The target is a BON domain-containing protein from a Caldilineaceae bacterium.

Target sequence: MRIPFLTKRFNDNALDQCVMVSLESDGLIDVTRLAIKSDNGVITIAGRTRNVFEKKRVGNVAQQGLDAAGLRFQQIVDRIVIE

Starting binder sequence: HHESAAEARRRRRREAQIAFMRDFLEEQGRRIEELERRGSADLRREIDELRAMLDEIRDHRLEKAATGGDEGIREIYDMLGELYERIERVARRA

Here is the predicted structure of the unmutated complex.
């Protein structure tokens, strides 16, 4: 019996940890209202921010943290609502 | 006495936060300039108020945060969100 190539292209746990650590390290983002979930390199950030500026900052911090760690990923999906 | 590693990380983080805010303000400034060029006369007062708010954040609040304490920077976060929303409202009417 031949097993197909089931190679995981992305380390989703590392992506989740890197993003959460990066957001926590910022100090001004309220991470208690955010949830990060990665599935096959697609990183979804959901939850709530106070305004559009904080929503944009979350995306920037996540991107910069992933780039600094050299982690491969597909995309960041922003599902944040403003409250 | 010299800066600790933890203090250096905090300083770099603050510098990055302020740099991002300055870049965001530049973006909003370009949006206001576009409204100034194409906006009708009945929007002029509102557009002037957007410019005044941007200038206050850039020239006074952000400069104070860059040289002062942490407390002012969270207020700037809120002001930037409000500025963005006000520009959106004027843009929809233009």
């Amino acid at each position: 019996m031949r097993i197909p190539f089931l190679t995981k292209r992305f380390n989703d746990n590392a992506l989740d940890q890197c993003v959460m650590v990066s957001l926590e390290s910022d100090g001004l983002i309220d991470v208690t209202r955010l949830a990060i979930k990665s599935d096959n390199g697609v990183i979804t950030i959901a939850g709530r921010t106070r305004n559009v500026f904080e929503k944009k900052r979350v995306g920037n911090v996540a991107q910069q943290g992933l780039d600094a760690a050299g982690l491969r990923f597909q995309q960041i999906v922003d599902r944040i609502v403003i409250e | 006495h010299h800066e600790s590693a933890a203090e250096a990380r905090r300083r770099r983080r603050r510098e990055a936060q302020i740099a991002f805010m300055r870049d965001f303000l530049e973006e909003q400034g370009r949006r206001i300039e576009e409204l100034e060029r194409r906006g009708s006369a009945d929007l002029r007062r509102e557009i002037d108020e957007l410019r005044a708010m941007l200038d206050e954040i850039r020239d006074h609040r952000l400069e104070k945060a860059a040289t002062g304490g942490d407390e002012g920077i969270r207020e700037i976060y809120d002001m930037l969100g409000e500025l963005y929303e006000r520009i959106e409202r004027v843009a929809r009417r233009a």

All structures and binding effects described here are predicted by computation, not measured in a lab.

## Position 78

Suppose the binder gets threonine in place of Asp78: what happens to binding? Predicted binding decreases. Asp78, on the binder's third helix, forms a salt bridge with the target's Arg50, while the short, neutral threonine finds no lasting partner. Losing that charge pair is the likely cost, and the starting design remains the parent sequence.

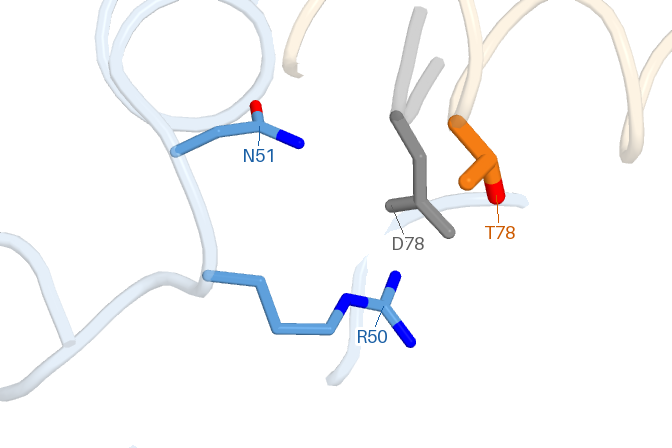
Threonine in place of Asp78 near the target's Arg50 and Asn51, with the old side chain gray, the new one orange and target residues blue. Throughout, dashed lines are the polar contacts of just the one model drawn; a bond that most other predictions lack is treated as absent in the text.

## Positions 17 and 20

Does a mutant with tyrosine in place of Gln17 and leucine in place of Phe20 bind more tightly than the parent sequence? No, predicted binding is far weaker, and the model cannot place the binder reliably. On the first helix, Gln17 hydrogen-bonds to the backbone of the target's Asp26, and Phe20 lies against the target's Phe53, Lys56, Arg57 and Asn60. Tyrosine may be too bulky for the first job, or leucine too small for the second.

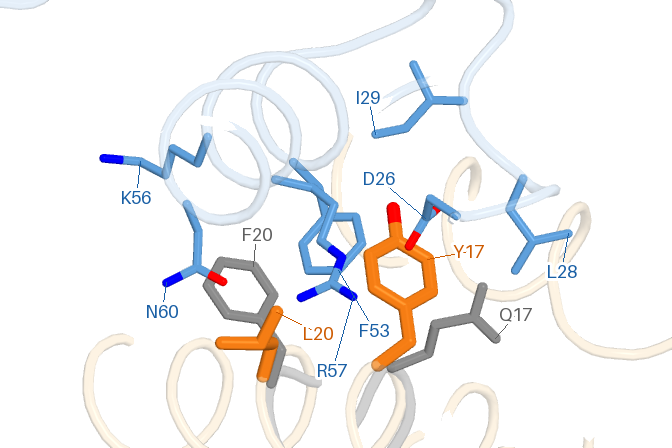
Tyr17 and Leu20 laid onto the parent's pose, near the target's Asp26, Leu28, Phe53 and Arg57.

## Positions 16 and 77

What do serine in place of Ala16 and valine in place of Tyr77 do to binding? They greatly enhance it in the prediction. Ala16 only grazes the target's Arg57, whereas serine's hydroxyl hydrogen-bonds to it. Valine keeps tyrosine's contacts with the target's Leu28 and Phe53 but gives up Glu54, and the binder's Met21 now reaches that same leucine. The new bond, a snugger fit or both could be responsible. This mutant becomes the parent sequence.

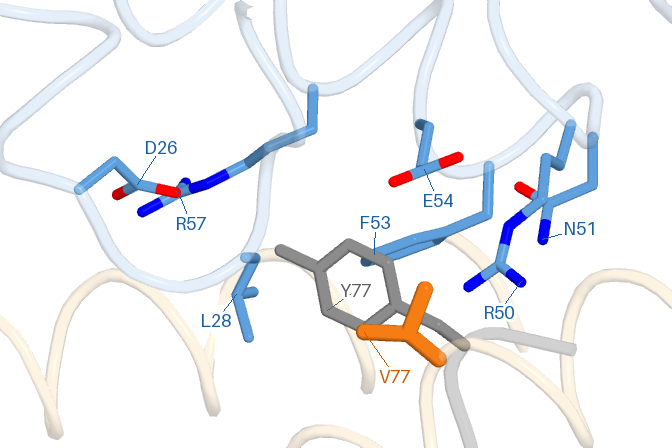
Valine in place of Tyr77, with the target's Leu28, Phe53 and Glu54.

## Position 73

Is alanine in place of Ile73 an improvement? No, it is a large predicted regression, with no trustworthy bound arrangement. Ile73, on the third helix, rests against Leu28 in a target loop. Alanine's lone methyl group probably cannot cover that hydrophobic side chain.

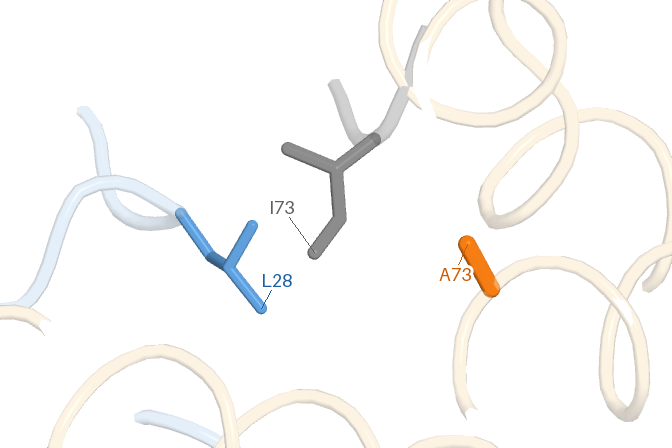
Alanine in place of Ile73, laid onto the parent's pose beside the target's Leu28.

## Positions 21, 24, 27 and 84

True or false: isoleucine in place of both Met21 and Phe24, valine in place of Glu27 and lysine in place of Tyr84 would boost affinity? False; predicted affinity drops sharply, and the binder's placement becomes uncertain. In the parent sequence, Met21 and Phe24 both touch the target's Phe53, Glu27 sits at the edge of its Lys56, and Tyr84 meets its Val52. Reshaping the hydrophobic surface around the target's Phe53 is a plausible cause, though no single substitution can be blamed.

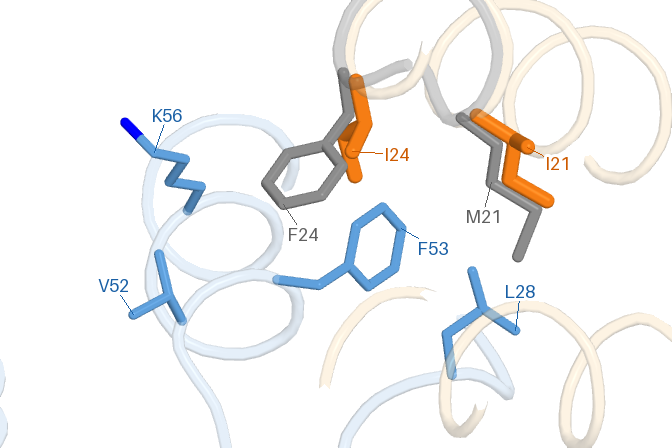
Ile21 and Ile24 laid onto the parent's pose, with the target's Leu28, Val52, Phe53 and Lys56.

## Positions 16, 73, 84 and 85

Do proline in place of Ser16, alanine in place of Ile73, aspartate in place of Tyr84 and arginine in place of Glu85 help or hurt? They hurt predicted binding badly, leaving no dependable model of the complex. Ala73 is already very costly alone. Proline also removes the hydroxyl that bonds to the target's Arg57 and may distort the first helix. Any effect of positions 84 and 85, near the target's Val52, is masked.

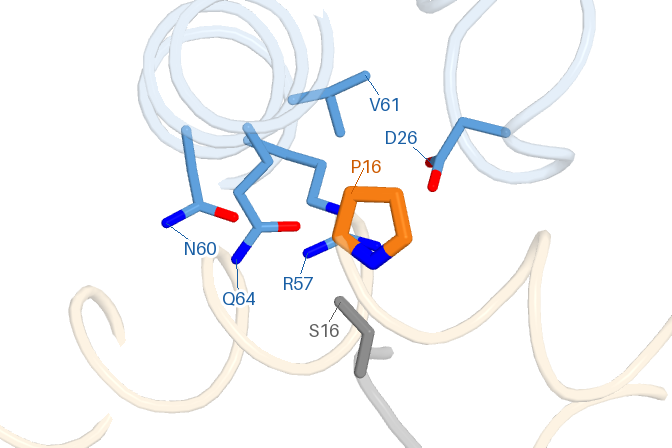
Proline in place of Ser16, laid onto the parent's pose near the target's Arg57, Asn60 and Gln64.

## Positions 74 and 80

What happens with glutamate in place of Arg74 and isoleucine in place of Leu80? Predicted binding decreases steeply, and no convincing docked position emerges. Arg74 hydrogen-bonds to the backbone of the target's Gly27, and Leu80 leans on the target's Phe53. Glutamate cannot donate a hydrogen bond as arginine does, and isoleucine branches closer to the backbone than leucine, so either could spoil the fit.

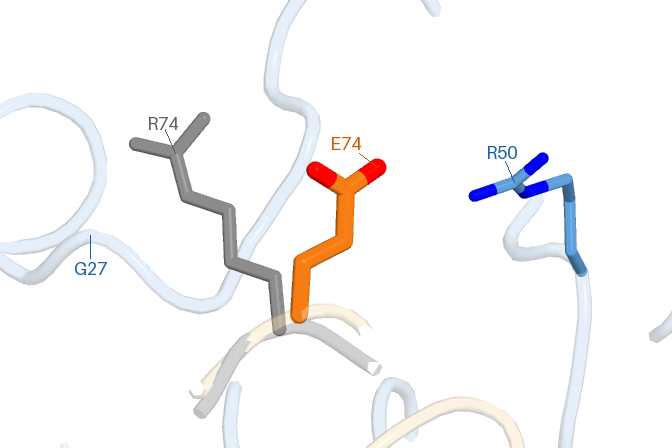
Glutamate in place of Arg74, laid onto the parent's pose near the target's Gly27 and Arg50.

## Positions 13 and 84

Does the binder hold on more tightly with aspartate in place of Arg13 and threonine in place of Tyr84? No, binding is predicted to be weaker. Arg13 hydrogen-bonds to the backbone of the target's Ser25 and lies along its Asp26. Aspartate does neither and may be repelled by that acid, while threonine only brushes the target's Val52.

Elsewhere, the binder's Ser16 loses its bond to the target's Arg57, and Met21 and Ile73 slip off the target's Leu28. A new salt bridge from the binder's Glu27 to the target's Lys56 apparently cannot compensate.

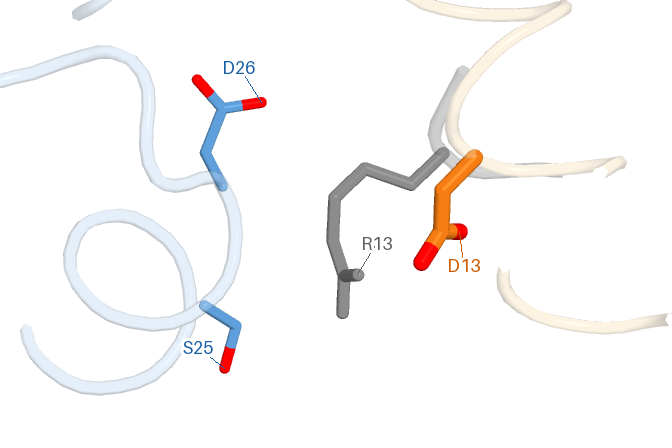
Aspartate in place of Arg13, beside the target's Ser25 and Asp26.

## Positions 20, 24, 81 and 85

How is binding affected by aspartate in place of Phe20, leucine in place of Phe24, histidine in place of Gly81 and aspartate in place of Glu85? It is severely impaired in the prediction, and the binding geometry is unresolved. Both aromatic rings that meet the target's Phe53 and Lys56 are gone, one replaced by a charge that would be costly to bury. The binder's Gly81 and Glu85 make only glancing contact, although histidine could crowd the target's Asn51.

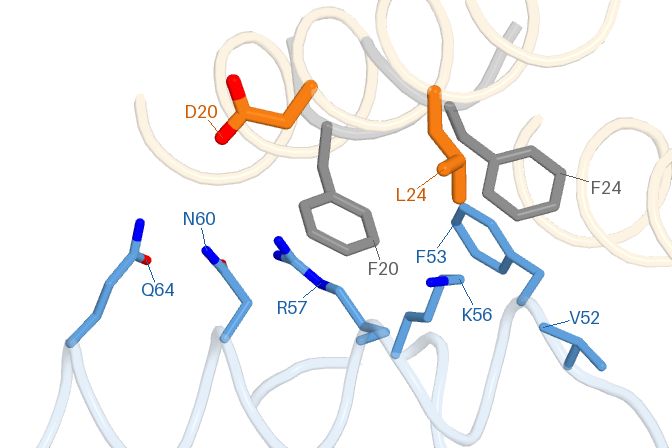
Asp20 and Leu24 laid onto the parent's pose, with the target's Phe53, Lys56, Arg57 and Asn60.

## Position 77

Does leucine in place of Val77 improve binding? No, the model predicts a major regression and cannot settle on a bound structure. Val77 nestles against the target's Leu28 and Phe53. Leucine is also hydrophobic, and the bigger tyrosine fits here in the starting design, so size alone is a poor explanation. Leucine's particular shape may be the problem.

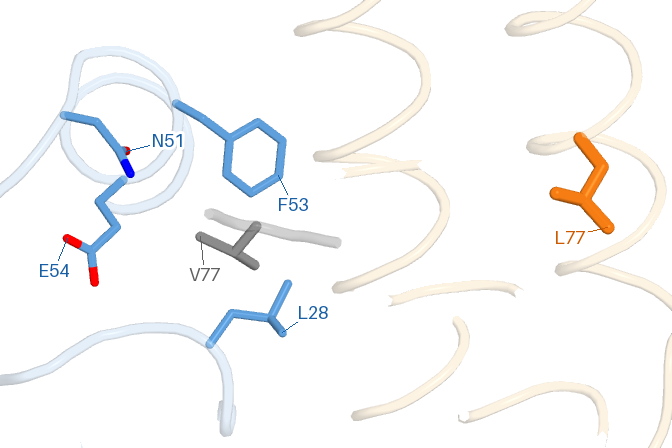
Leucine in place of Val77, laid onto the parent's pose near the target's Leu28, Phe53 and Glu54.

## Positions 17 and 21

True or false: alanine in place of Gln17 and isoleucine in place of Met21 would raise affinity? False; computed affinity goes down a long way. Alanine still touches the target's Leu28 but loses glutamine's hydrogen bond to the Asp26 backbone. Isoleucine keeps the target's Phe53 but, unlike the longer methionine, misses its Leu28. Both substitutions seem to loosen the hold on this loop, and the binder's Asp78 also ends up near the target's like-charged Glu54.

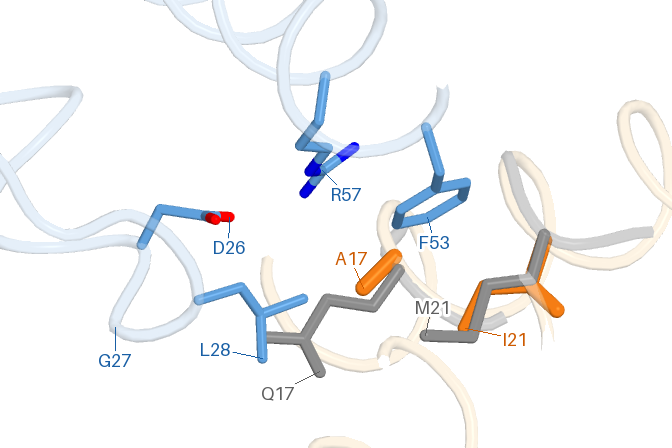
Ala17 and Ile21 in place of glutamine and methionine, with the target's Asp26, Leu28 and Phe53.

## Position 75

Does alanine in place of Glu75 help or hurt? It helps, according to the prediction. Neither side chain makes a persistent contact with the target, so the contacts do not explain the gain. Alanine might steady the third helix, but that is conjecture. This mutant is the new parent sequence.

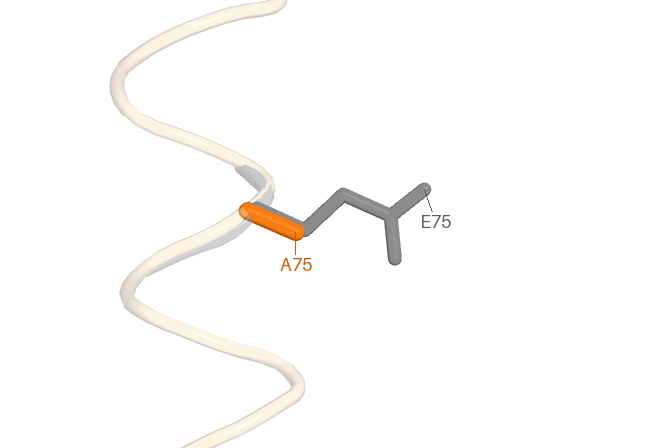
Alanine in place of Glu75, with no target residue close enough to draw.

## Position 84

What happens to binding with aspartate in place of Tyr84? Predicted binding stays about where it is. Aspartate still touches the target's Val52, suggesting that the ring is dispensable. The binder's Glu27 gains a salt bridge with the target's Lys56, while Val77 trades a backbone hydrogen bond with the target's Asn51 for contact with its Glu54. These shifts may cancel out, and the parent sequence keeps its tyrosine.

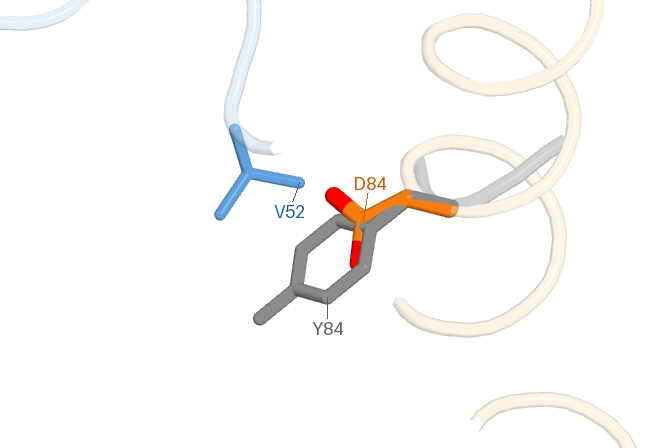
Aspartate in place of Tyr84, next to the target's Val52.

## Positions 5, 50, 84 and 85

Does a mutant with proline in place of Ala5, alanine in place of Leu50, aspartate in place of Tyr84 and arginine in place of Glu85 bind more tightly? Yes, it is predicted to. Binder positions 5 and 50 have no regular contact with the target before or after, and Arg85 merely skims the target's Arg50 and Asn51 where glutamate skimmed Val52.

The salt bridge between the binder's Glu27 and the target's Lys56 returns, but it also forms with Asp84 alone, without a gain. The contacts leave the improvement unexplained. All four substitutions join the parent sequence.

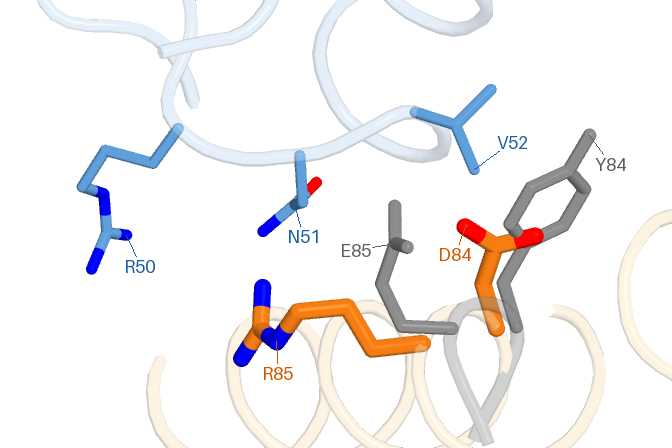
Asp84 and Arg85 in place of tyrosine and glutamate, near the target's Arg50, Asn51 and Val52.

## Positions 17, 24, 74 and 77

What is the effect of methionine in place of Gln17, leucine in place of Phe24, tryptophan in place of Arg74 and histidine in place of Val77? Modelled binding is heavily impaired, and the binder has no reliable position. In this parent sequence, Gln17 hydrogen-bonds to the target's Asp26, while Arg74 bonds to the target's backbone at Gly27 and Leu28 and pairs with its Glu54. Their replacements are unlikely to reproduce that network, and the other substitutions alter the surface facing the target's Phe53.

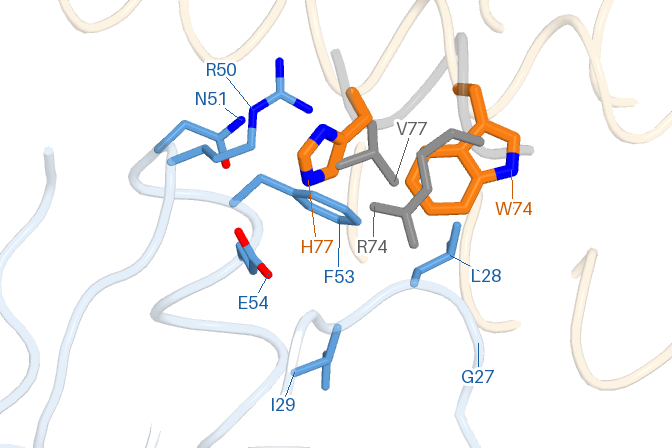
His77 and Trp74 in place of valine and arginine, with the target's Gly27, Leu28, Phe53 and Glu54.

## Position 24

Is leucine in place of Phe24, on its own, an improvement? No, it is a large regression in predicted binding. Phenylalanine spans the target's Val52, Phe53 and Lys56, but leucine reaches only Phe53. The binder's Phe20 and Met21 also lose touch with that target ring, despite some new contacts elsewhere. The broad, flat side chain seems to organize the whole hydrophobic cluster, so its loss may contribute in the earlier mutants that lack it.

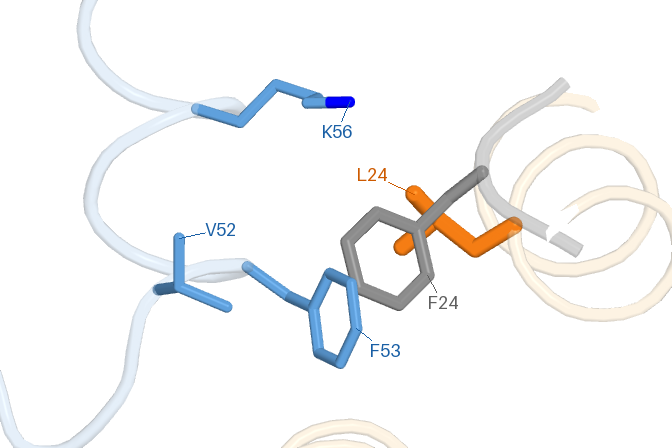
Leucine in place of Phe24, with the target's Val52, Phe53 and Lys56.

## Positions 13, 20, 27 and 85

True or false: histidine in place of Arg13, tryptophan in place of Phe20, threonine in place of Glu27 and phenylalanine in place of Arg85 would boost affinity? False; expected affinity falls substantially. Tryptophan touches the same target residues as Phe20, and histidine bonds to the target's backbone at Asp26 instead of Ser25. Threonine gives up the salt bridge to the target's Lys56, and Phe85 finds no partner.

The binder's Phe24 also loses the target's Lys56, and Arg74 its bond to the target's Gly27. These scattered losses may add up, but the substitutions cannot be judged separately.

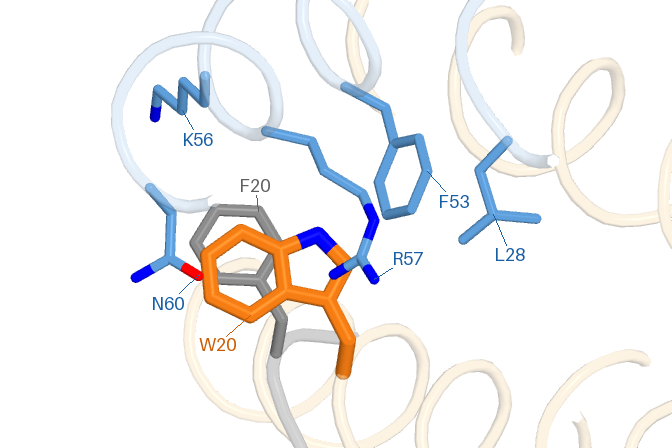
Tryptophan in place of Phe20, with the target's Phe53, Lys56, Arg57 and Asn60.

## What this target wants

The best design carries Pro5, Ser16, Ala50, Ala75, Val77, Asp84 and Arg85. It is predicted to bind far better than the starting design, with a confidently modelled interface.

Final binder sequence: HHESPAEARRRRRRESQIAFMRDFLEEQGRRIEELERRGSADLRREIDEARAMLDEIRDHRLEKAATGGDEGIRAIVDMLGELDRRIERVARRA

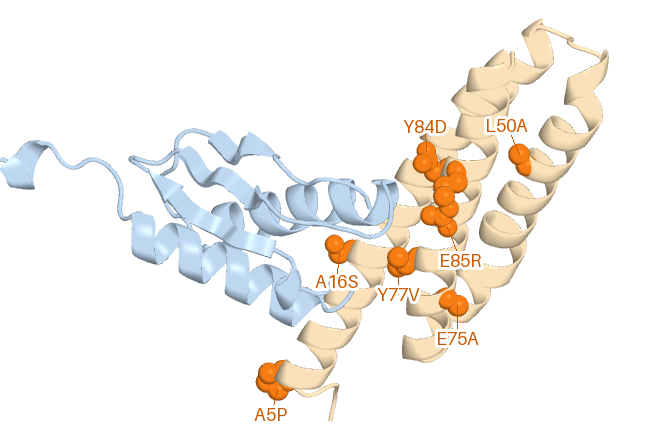
The final complex, with the target pale blue, the binder pale orange and the side chains that differ from the start as orange spheres.

The predictions favor a closely fitted hydrophobic core around the target's Leu28 and Phe53, supplied by the binder's Phe20, Met21, Phe24, Ile73, Val77 and Leu80. Single substitutions give the clearest guidance: keep an aromatic ring at 24, a large hydrophobic side chain at 73, and valine rather than leucine at 77.

Around that core, they favor hydrogen-bond donors for the target's stretch from Ser25 to Leu28, namely the binder's Arg13, Gln17 and Arg74. A small hydroxyl at binder position 16 reaches the target's Arg57 and Gln64, and acids at 78 and 27 pair with the target's Arg50 and Lys56. Of these polar positions, only 78 is tested alone. Binder position 84 accepts tyrosine or aspartate, and substitutions away from the interface, such as Ala75, can help.

The models argue against trimming the core, removing the acid at 78, or assuming that one hydrophobic side chain can stand in for another. With less certainty, they also discourage acids at binder positions 13, 20 and 74, and proline at 16.